# Substitutions in a nanobody against MtrR

The target is MtrR, a helix-turn-helix transcriptional regulator from Actinomycetes. The site is a largely helical surface with adjoining loops, mixing nonpolar and charged side chains.

Target sequence: MTIAHVMSACDMTTITGMVRWEPGAGGRLREAALELYVERGYEQTTVAEIAQRAGVTARTFFRHFADKREVLFAGSQELQDGLAQAVRAAPPATGALGAVEAALEVAAEWLGRDHPHSRQRQSVVEANPELRERELIKMARIGAALAEGLRRRGVPDPEATLAAEVGIVTLRVAFGQWVSRPEPSDLGALMRETLSALRAVTAR

Starting nanobody, 114 residues: QVQLVESGGGLVQVGGSLRLSCVVSGSVFSLIIIGWYRQAPGKRREMVADIFSGGWAYYAGSVKGRFTISRDNAKKTSYLQMNNVKPEDTGVYYCRLLVAKKYWGQGTQVTVSS

Co-folded model of the target and the binder:
Amino acid sequence: MTIAHVMSACDMTTITGMVRWEPGAGGRLREAALELYVERGYEQTTVAEIAQRAGVTARTFFRHFADKREVLFAGSQELQDGLAQAVRAAPPATGALGAVEAALEVAAEWLGRDHPHSRQRQSVVEANPELRERELIKMARIGAALAEGLRRRGVPDPEATLAAEVGIVTLRVAFGQWVSRPEPSDLGALMRETLSALRAVTAR
Amino acid sequence: QVQLVESGGGLVQVGGSLRLSCVVSGSVFSLIIIGWYRQAPGKRREMVADIFSGGWAYYAGSVKGRFTISRDNAKKTSYLQMNNVKPEDTGVYYCRLLVAKKYWGQGTQVTVSS
């Protein structure tokens, strides 16, 4: 019963099944895009070049991504949803910041898998104003999702919004520190340390 | 109470295949991140593969291209298809679930023999 279950461009149609989301054409496109952005620059790289490097057509590219910018933000909606779910799944007795901490653990697992990749991606994003703007929008959406998750737990505003913003600040600061280091380290530990430092600032 | 039960471990010949299953039971809101870790004798427990809600999968470099992780949310189950196994794949394989906190299974032994 050996099945060569290889995710390919054709397997993009199985994403909705909640199983077997595998690196395939989408994964190859993401890898190819980042390589080319590092090698030649973001603005100089075309969709056709990305598709060719990935061994697929431009039509296949557009089946996965609206444009070359979105390639670097693949999975952002899934991350957003996962963080909201983590907030909602925290034990009932957990306070707002405890629920946010649960979401930060999920974020650390999601974002912390490949430190060299994350450093390269961040360098490309930082170097390109259009990408920086898109990153800020994605972070704001995550914050809104965290706040909504907290409201569904019964946390009233403005507390829900404030706790969500604490989460966003913690995420941004910890991730920034993590990618600035040349050697991989534990992003989850950095998030916990950063949240602890934030608490210390407010206590003084 | 959340429980993770692994199955499918056992003896497998070098170059062979094995499929592990992890069934999650109990009051669990969602399978946000579910995956497989392994521990060889005298070694640290290491990540083998993780799969996130929405289907994004990550693999340790040593198993990429040989192992495939999948999940079935309706059955609250994760699968690890292990192909072309090598002696270094021997160890206890643990299912791990991250939702609001981490949950671990008891482990299932995989032994690769020549």

All structures and binding effects described here are computed rather than measured. Each candidate is built from and compared with the template, the best design so far. Numbering is sequential along each chain and follows no antibody scheme.

## Ser30Gly, Trp56Tyr and Tyr58Phe

What happens when Ser30Gly in CDR1 joins Trp56Tyr and Tyr58Phe in CDR2?

Predicted affinity decreases. Glycine loses serine's hydrogen bond to target Gln85. The smaller ring at 56 keeps the target's Glu78 and Trp110 and gains Trp21, but leaves Arg30, Ala74 and Gly75. Position 58 still meets target Arg113. Either loss could contribute.

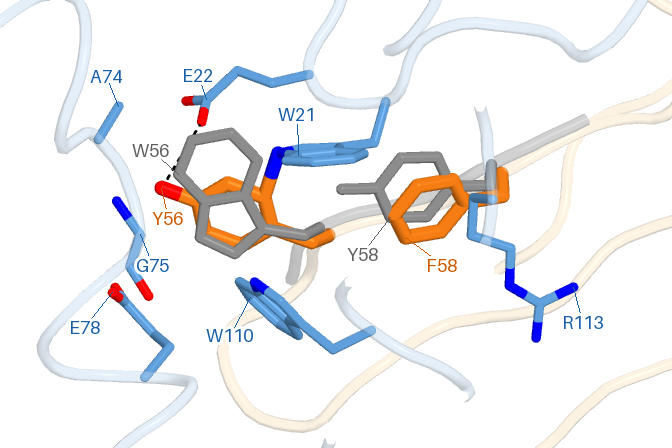
Trp56Tyr and Tyr58Phe near target Glu78, Trp110 and Arg113, with old side chains gray, new ones orange and target residues blue. In every panel, a dashed line is a polar contact in that particular model; the description keeps to bonds found in a majority of the models.

## Ala57Pro and Arg96Lys

How do Ala57Pro in CDR2 and Arg96Lys in CDR3 fare?

Predicted affinity is essentially unchanged, so the template stays. Position 57 remains peripheral, grazing target Glu22 instead of Trp21. Lysine keeps the positive charge and the salt bridge to target Glu109.

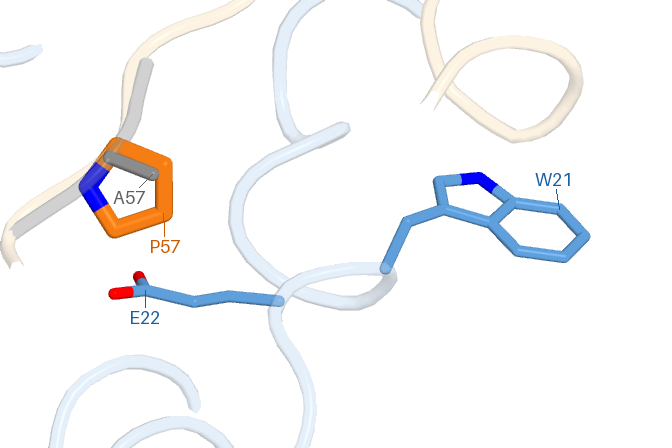
Ala57Pro beside target Trp21 and Glu22.

## Tyr58Trp, Tyr59Arg and Leu98Arg

What follows from Tyr58Trp and Tyr59Arg in CDR2 with Leu98Arg in CDR3?

The combination is expected to reduce affinity greatly. In the template, Tyr58 rests against target Arg113, Leu98 meets target Val106 and Glu109, and Tyr59 has no stable partner. The candidate cannot be placed reliably, leaving the cause unresolved.

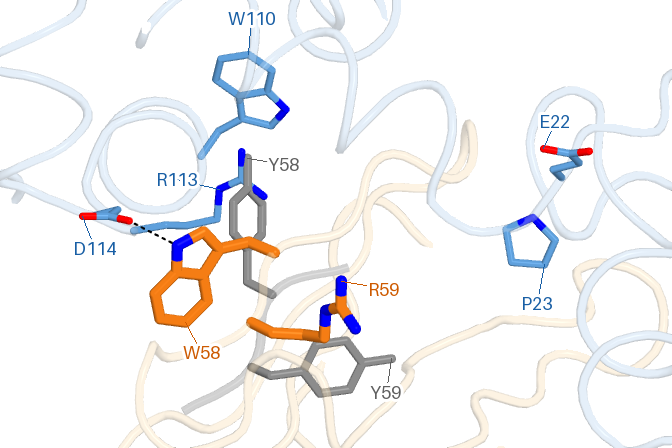
Tyr58Trp and Tyr59Arg with target Glu22, Trp110 and Arg113.

## Phe29Thr

What does Phe29Thr do in CDR1?

Predicted affinity holds about level, and the substitution is not kept. Threonine gives up the ring's contacts with target Gln85, Arg88 and Ala89, and binder Trp56 leaves target Glu78. The ring therefore seems dispensable.

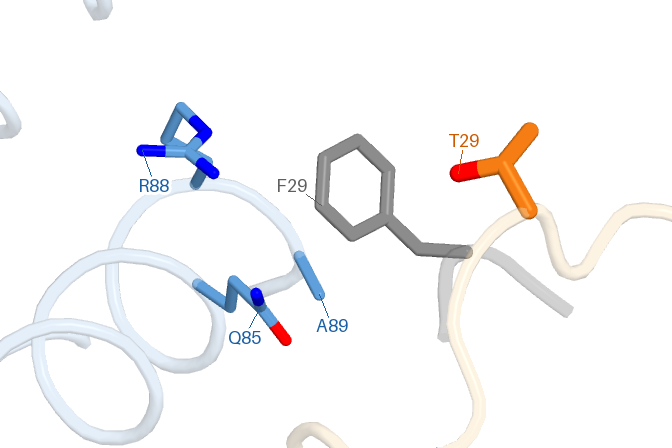
Phe29Thr near target Gln85, Arg88 and Ala89.

## Ser30His, Ile32Val and Ile51Phe

How do Ser30His and Ile32Val in CDR1 combine with Ile51Phe in CDR2?

Together they are expected to reduce affinity. Histidine touches target Gln85 without serine's hydrogen bond. The shorter valine keeps target Val106 but trades Gln85 and Ala86 for Gly82. Position 51 makes no lasting contact either way, and binder Phe29 loses its partners, suggesting a poorer CDR1 fit.

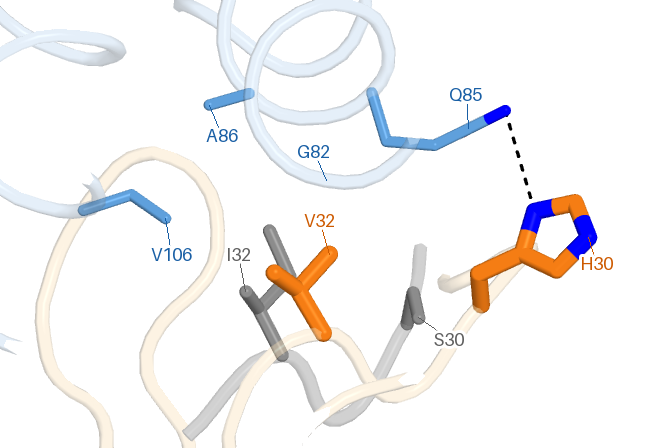
Ile32Val and Ser30His with target Gly82, Gln85, Ala86 and Val106.

## Ser53Ile and Tyr58Phe

What comes of pairing Ser53Ile and Tyr58Phe in CDR2?

Predicted affinity increases, and this candidate becomes the template. Isoleucine, like serine, only brushes target Glu78 and Gln85, adding Gly82. Phenylalanine keeps tyrosine's contact with target Arg113. Both substitutions remove a hydroxyl, which may make burial easier, but neither can be credited alone.

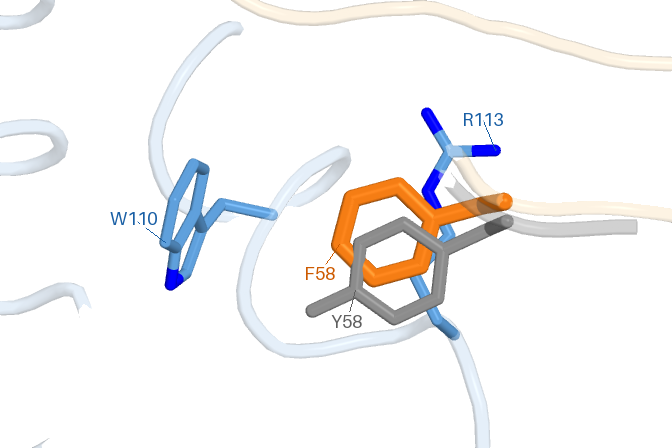
Tyr58Phe beside target Trp110 and Arg113.

## Leu98Lys

How does Leu98Lys affect the new template?

Predicted affinity decreases. Leucine lies against target Glu105, Val106 and Glu109, whereas lysine forms a salt bridge with Glu109 close to the target's positive Arg113. Repulsion, along with packing lost by binder Ile33, Phe52 and Ala100, may outweigh the bridge.

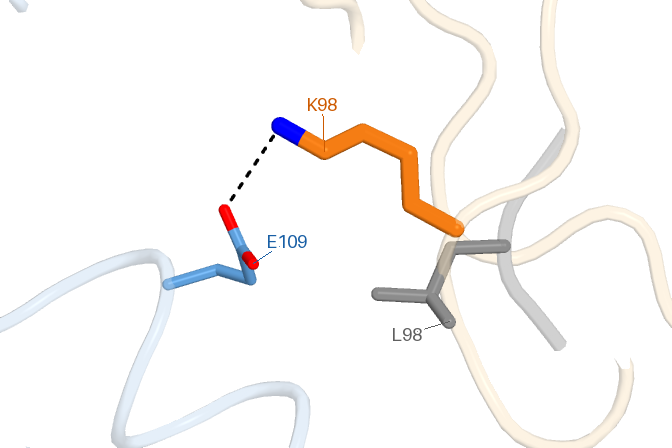
Leu98Lys near target Glu109, with the old binder laid onto the new pose.

## Val99Thr

What does Val99Thr do in CDR3?

It is expected to reduce affinity sharply. Valine grazes target Ala86, Ala89 and Val106, and threonine loses only Ala89, which hardly explains so large a change. The shifted pose may matter more: binder Phe29, Ile33 and Phe52 each give up packing.

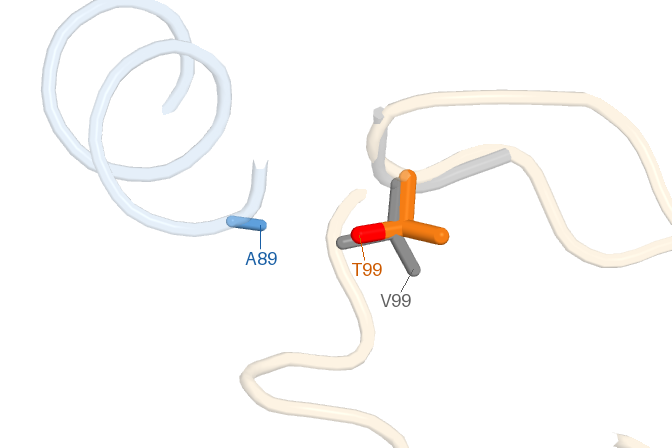
Val99Thr beside target Ala89.

## Phe29Thr with Ile53 and Phe58 present

How does Phe29Thr fare on this template?

Predicted affinity increases, and the substitution is carried forward. Contacts with target Gln85, Arg88 and Ala89 again disappear as the pose moves, so the contacts do not explain the gain. The earlier neutral result shows that a substitution's effect can depend on its background.

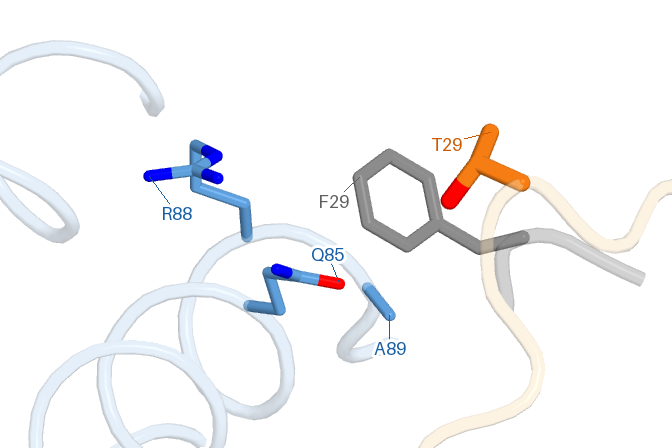
Phe29Thr with target Gln85, Arg88 and Ala89.

## Ser30Asn, Ile33Thr and Gly54Ser

What if Ser30Asn and Ile33Thr in CDR1 accompany Gly54Ser in CDR2?

Predicted affinity decreases steeply, and no reliable pose emerges. In the template, Ser30 hydrogen-bonds to target Gln85, Ile33 leans on target Glu109, and Gly54 skims target Glu78. Disturbing any of these could be responsible.

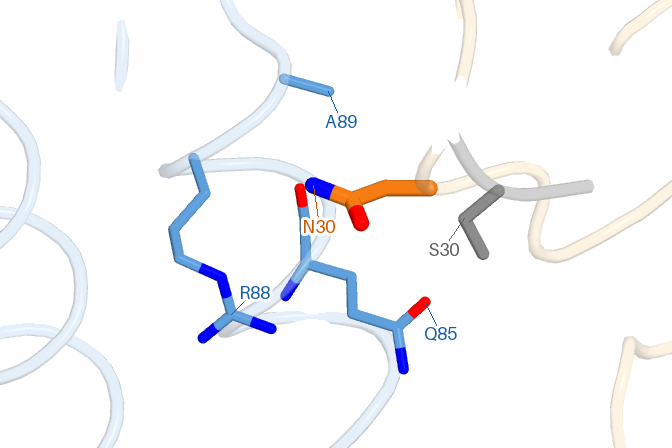
Ser30Asn near target Gln85, Arg88 and Ala89, with the candidate laid onto the earlier design's pose.

## Val99Thr with Thr29 present

What does Val99Thr do now?

Predicted affinity scarcely moves, so valine stays. Threonine retains light contact with target Ala86, Ala89 and Val106, losing Ala102. The earlier penalty thus appears to depend on context.

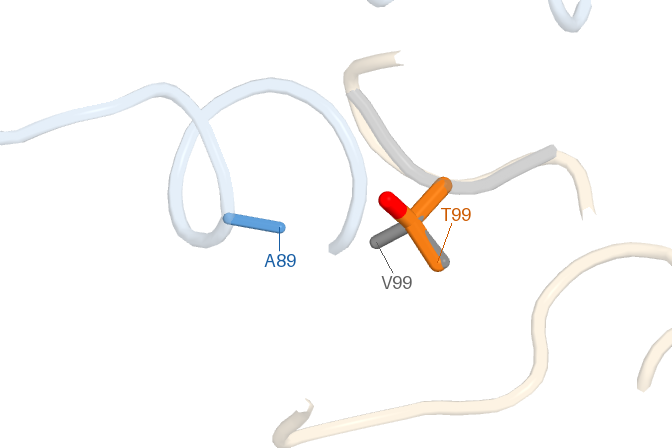
Val99Thr near target Ala89.

## Phe52Leu

How does the template respond to Phe52Leu in CDR2?

A large decrease in predicted affinity follows. Phenylalanine spans target Glu109, Trp110 and Arg113, while leucine reaches only Trp110. The broad ring probably fills space that a smaller, branched side chain cannot.

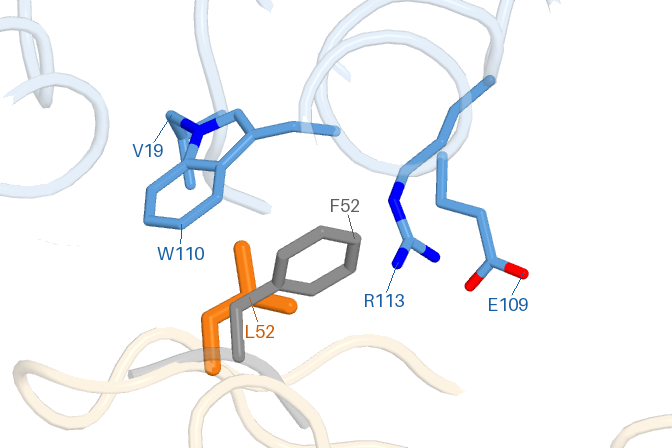
Phe52Leu among target Val19, Glu109, Trp110 and Arg113.

## Trp56Thr, Leu98Lys and Val99Thr

What results from Trp56Thr in CDR2 with Leu98Lys and Val99Thr in CDR3?

The set is expected to enhance affinity, and all three enter the template. Tryptophan covers target Arg30, Ala74, Gly75, Glu78 and Trp110. The much smaller Thr56 keeps Trp110 and hydrogen-bonds to Glu78 through both side chain and backbone, joined by the backbone of binder Gly54.

Lys98 keeps leucine's contact with target Val106 and now bridges to target Glu105, rather than Glu109 as it does alone. Thr99 stays peripheral. Binder Ser30 loses its hydrogen bond to target Gln85, and binder Lys102 its bridge to target Glu109. The new polar pairings may outweigh these losses, though individual contributions cannot be separated.

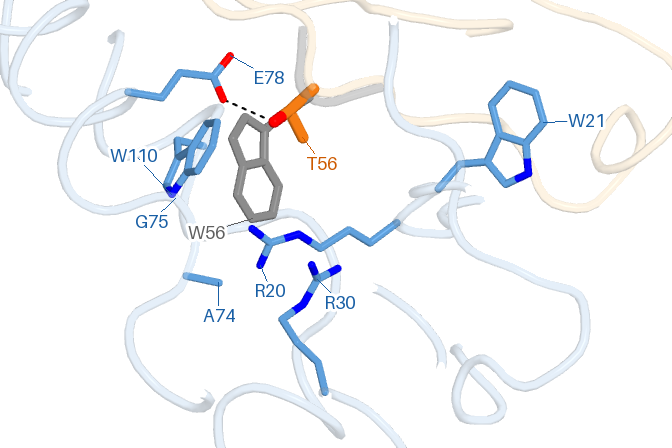
Trp56Thr with target Arg30, Ala74, Gly75, Glu78 and Trp110.

## Phe52Tyr and Phe58Gly

What do Phe52Tyr and Phe58Gly do to the interface?

They are expected to reduce affinity greatly, and the candidate has no dependable pose. In the template, Phe52 contacts target Glu109 and Trp110, and Phe58 contacts target Arg20, Trp110 and Arg113. Adding a hydroxyl to one ring or deleting the other could disrupt this cluster.

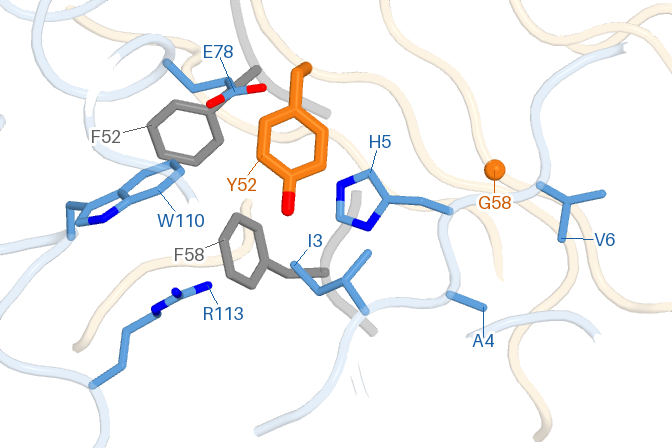
Phe52Tyr and Phe58Gly with target residues including Glu78, Trp110 and Arg113.

## Arg96Lys

How does Arg96Lys fare on its own?

Predicted affinity decreases. Lysine keeps the salt bridge to target Glu109 and even avoids the like charge of target Arg113, while binder Ser30 loses touch with target Gln85. The local contacts do not explain the decline.

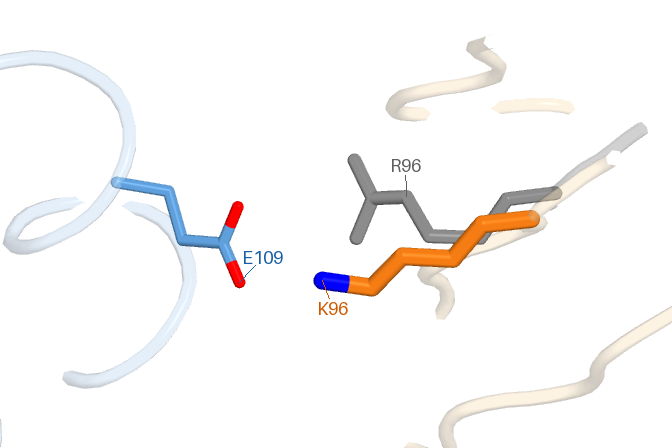
Arg96Lys beside target Glu109.

## Ile33Met, Phe52Pro and Phe58Ile

What happens with Ile33Met in CDR1 plus Phe52Pro and Phe58Ile in CDR2?

Predicted affinity decreases sharply, with no trustworthy placement. The template's Ile33 meets target Glu109, and both phenylalanines meet target Trp110. Losing the rings is a plausible cause, and proline may also distort the backbone.

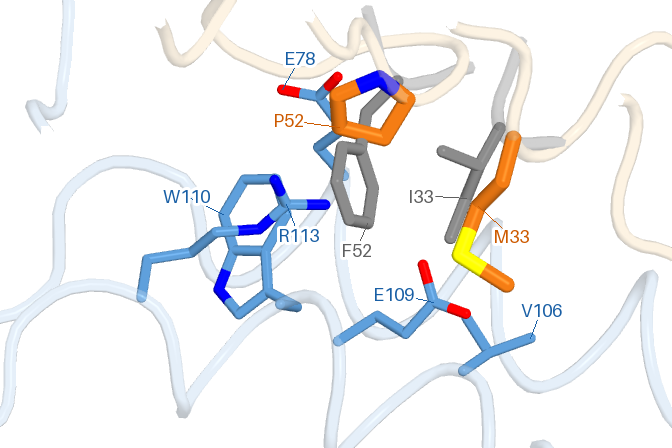
Phe52Pro and Ile33Met near target Val106, Glu109 and Trp110, with the candidate laid onto the earlier design's pose.

## Tyr59His and Lys98Tyr

What is the effect of Tyr59His in CDR2 with Lys98Tyr in CDR3?

The pair is expected to reduce affinity substantially. Position 59 loses faint contacts with target Met18, Val19 and Trp21. Position 98 loses both its salt bridge to target Glu105 and its contact with Val106, plausibly the greater cost, though it is not tested alone.

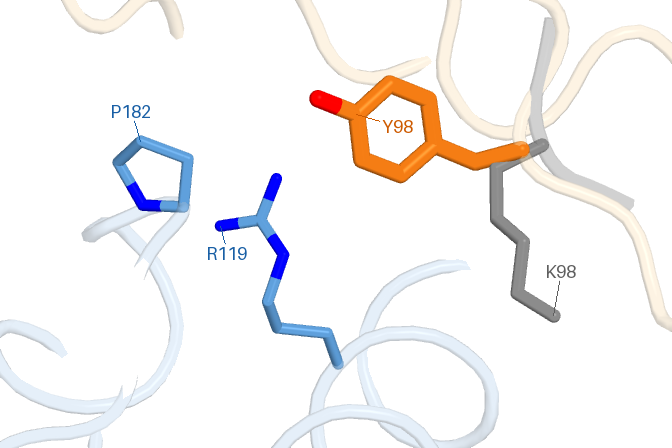
Lys98Tyr with target Arg119 and Pro182, with the old binder laid onto the new pose.

## The resulting design

The best design carries Phe29Thr, Ser53Ile, Trp56Thr, Tyr58Phe, Leu98Lys and Val99Thr. Its predicted affinity is far higher than the starting nanobody's, and its interface is modelled with confidence.

Final sequence: QVQLVESGGGLVQVGGSLRLSCVVSGSVTSLIIIGWYRQAPGKRREMVADIFIGGTAFYAGSVKGRFTISRDNAKKTSYLQMNNVKPEDTGVYYCRLKTAKKYWGQGTQVTVSS

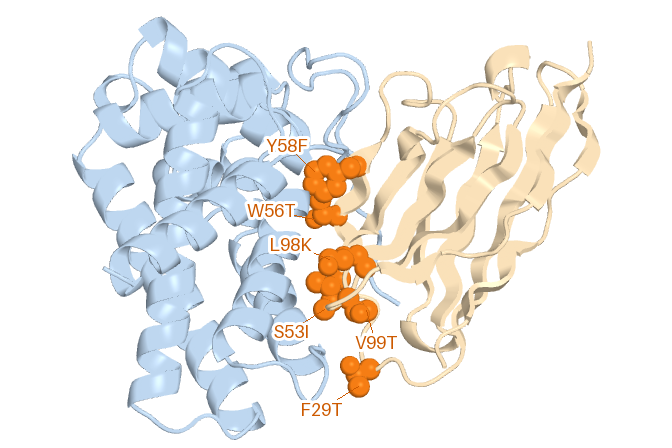
The whole final complex, target pale blue and binder pale orange, with side chains that differ from the start as orange spheres.

## What this target wants from a binder

The predictions favor phenylalanines at binder positions 52 and 58, against target Trp110 and its neighbors. Aliphatic side chains extend this packing: Ile32 and Ile53 at target Gly82 and Gln85, Ile33 at target Glu109, and Ala100 at target Ala89 and Ala90.

They also favor partners for the target's glutamates. Binder Arg96 pairs with Glu109, Lys98 pairs with Glu105, and Thr56 and the backbone of Gly54 and Gly55 hydrogen-bond to Glu78. Thr56, Lys98 and Thr99 are supported only as a set, and Thr29 helps only once Ile53 and Phe58 are present.

The predictions argue against shrinking Phe52 or, in the final background, exchanging Arg96 for lysine. With less certainty, since these substitutions come in groups, they also disfavor replacing Ser30, removing the ring at 58 and putting tyrosine at 98.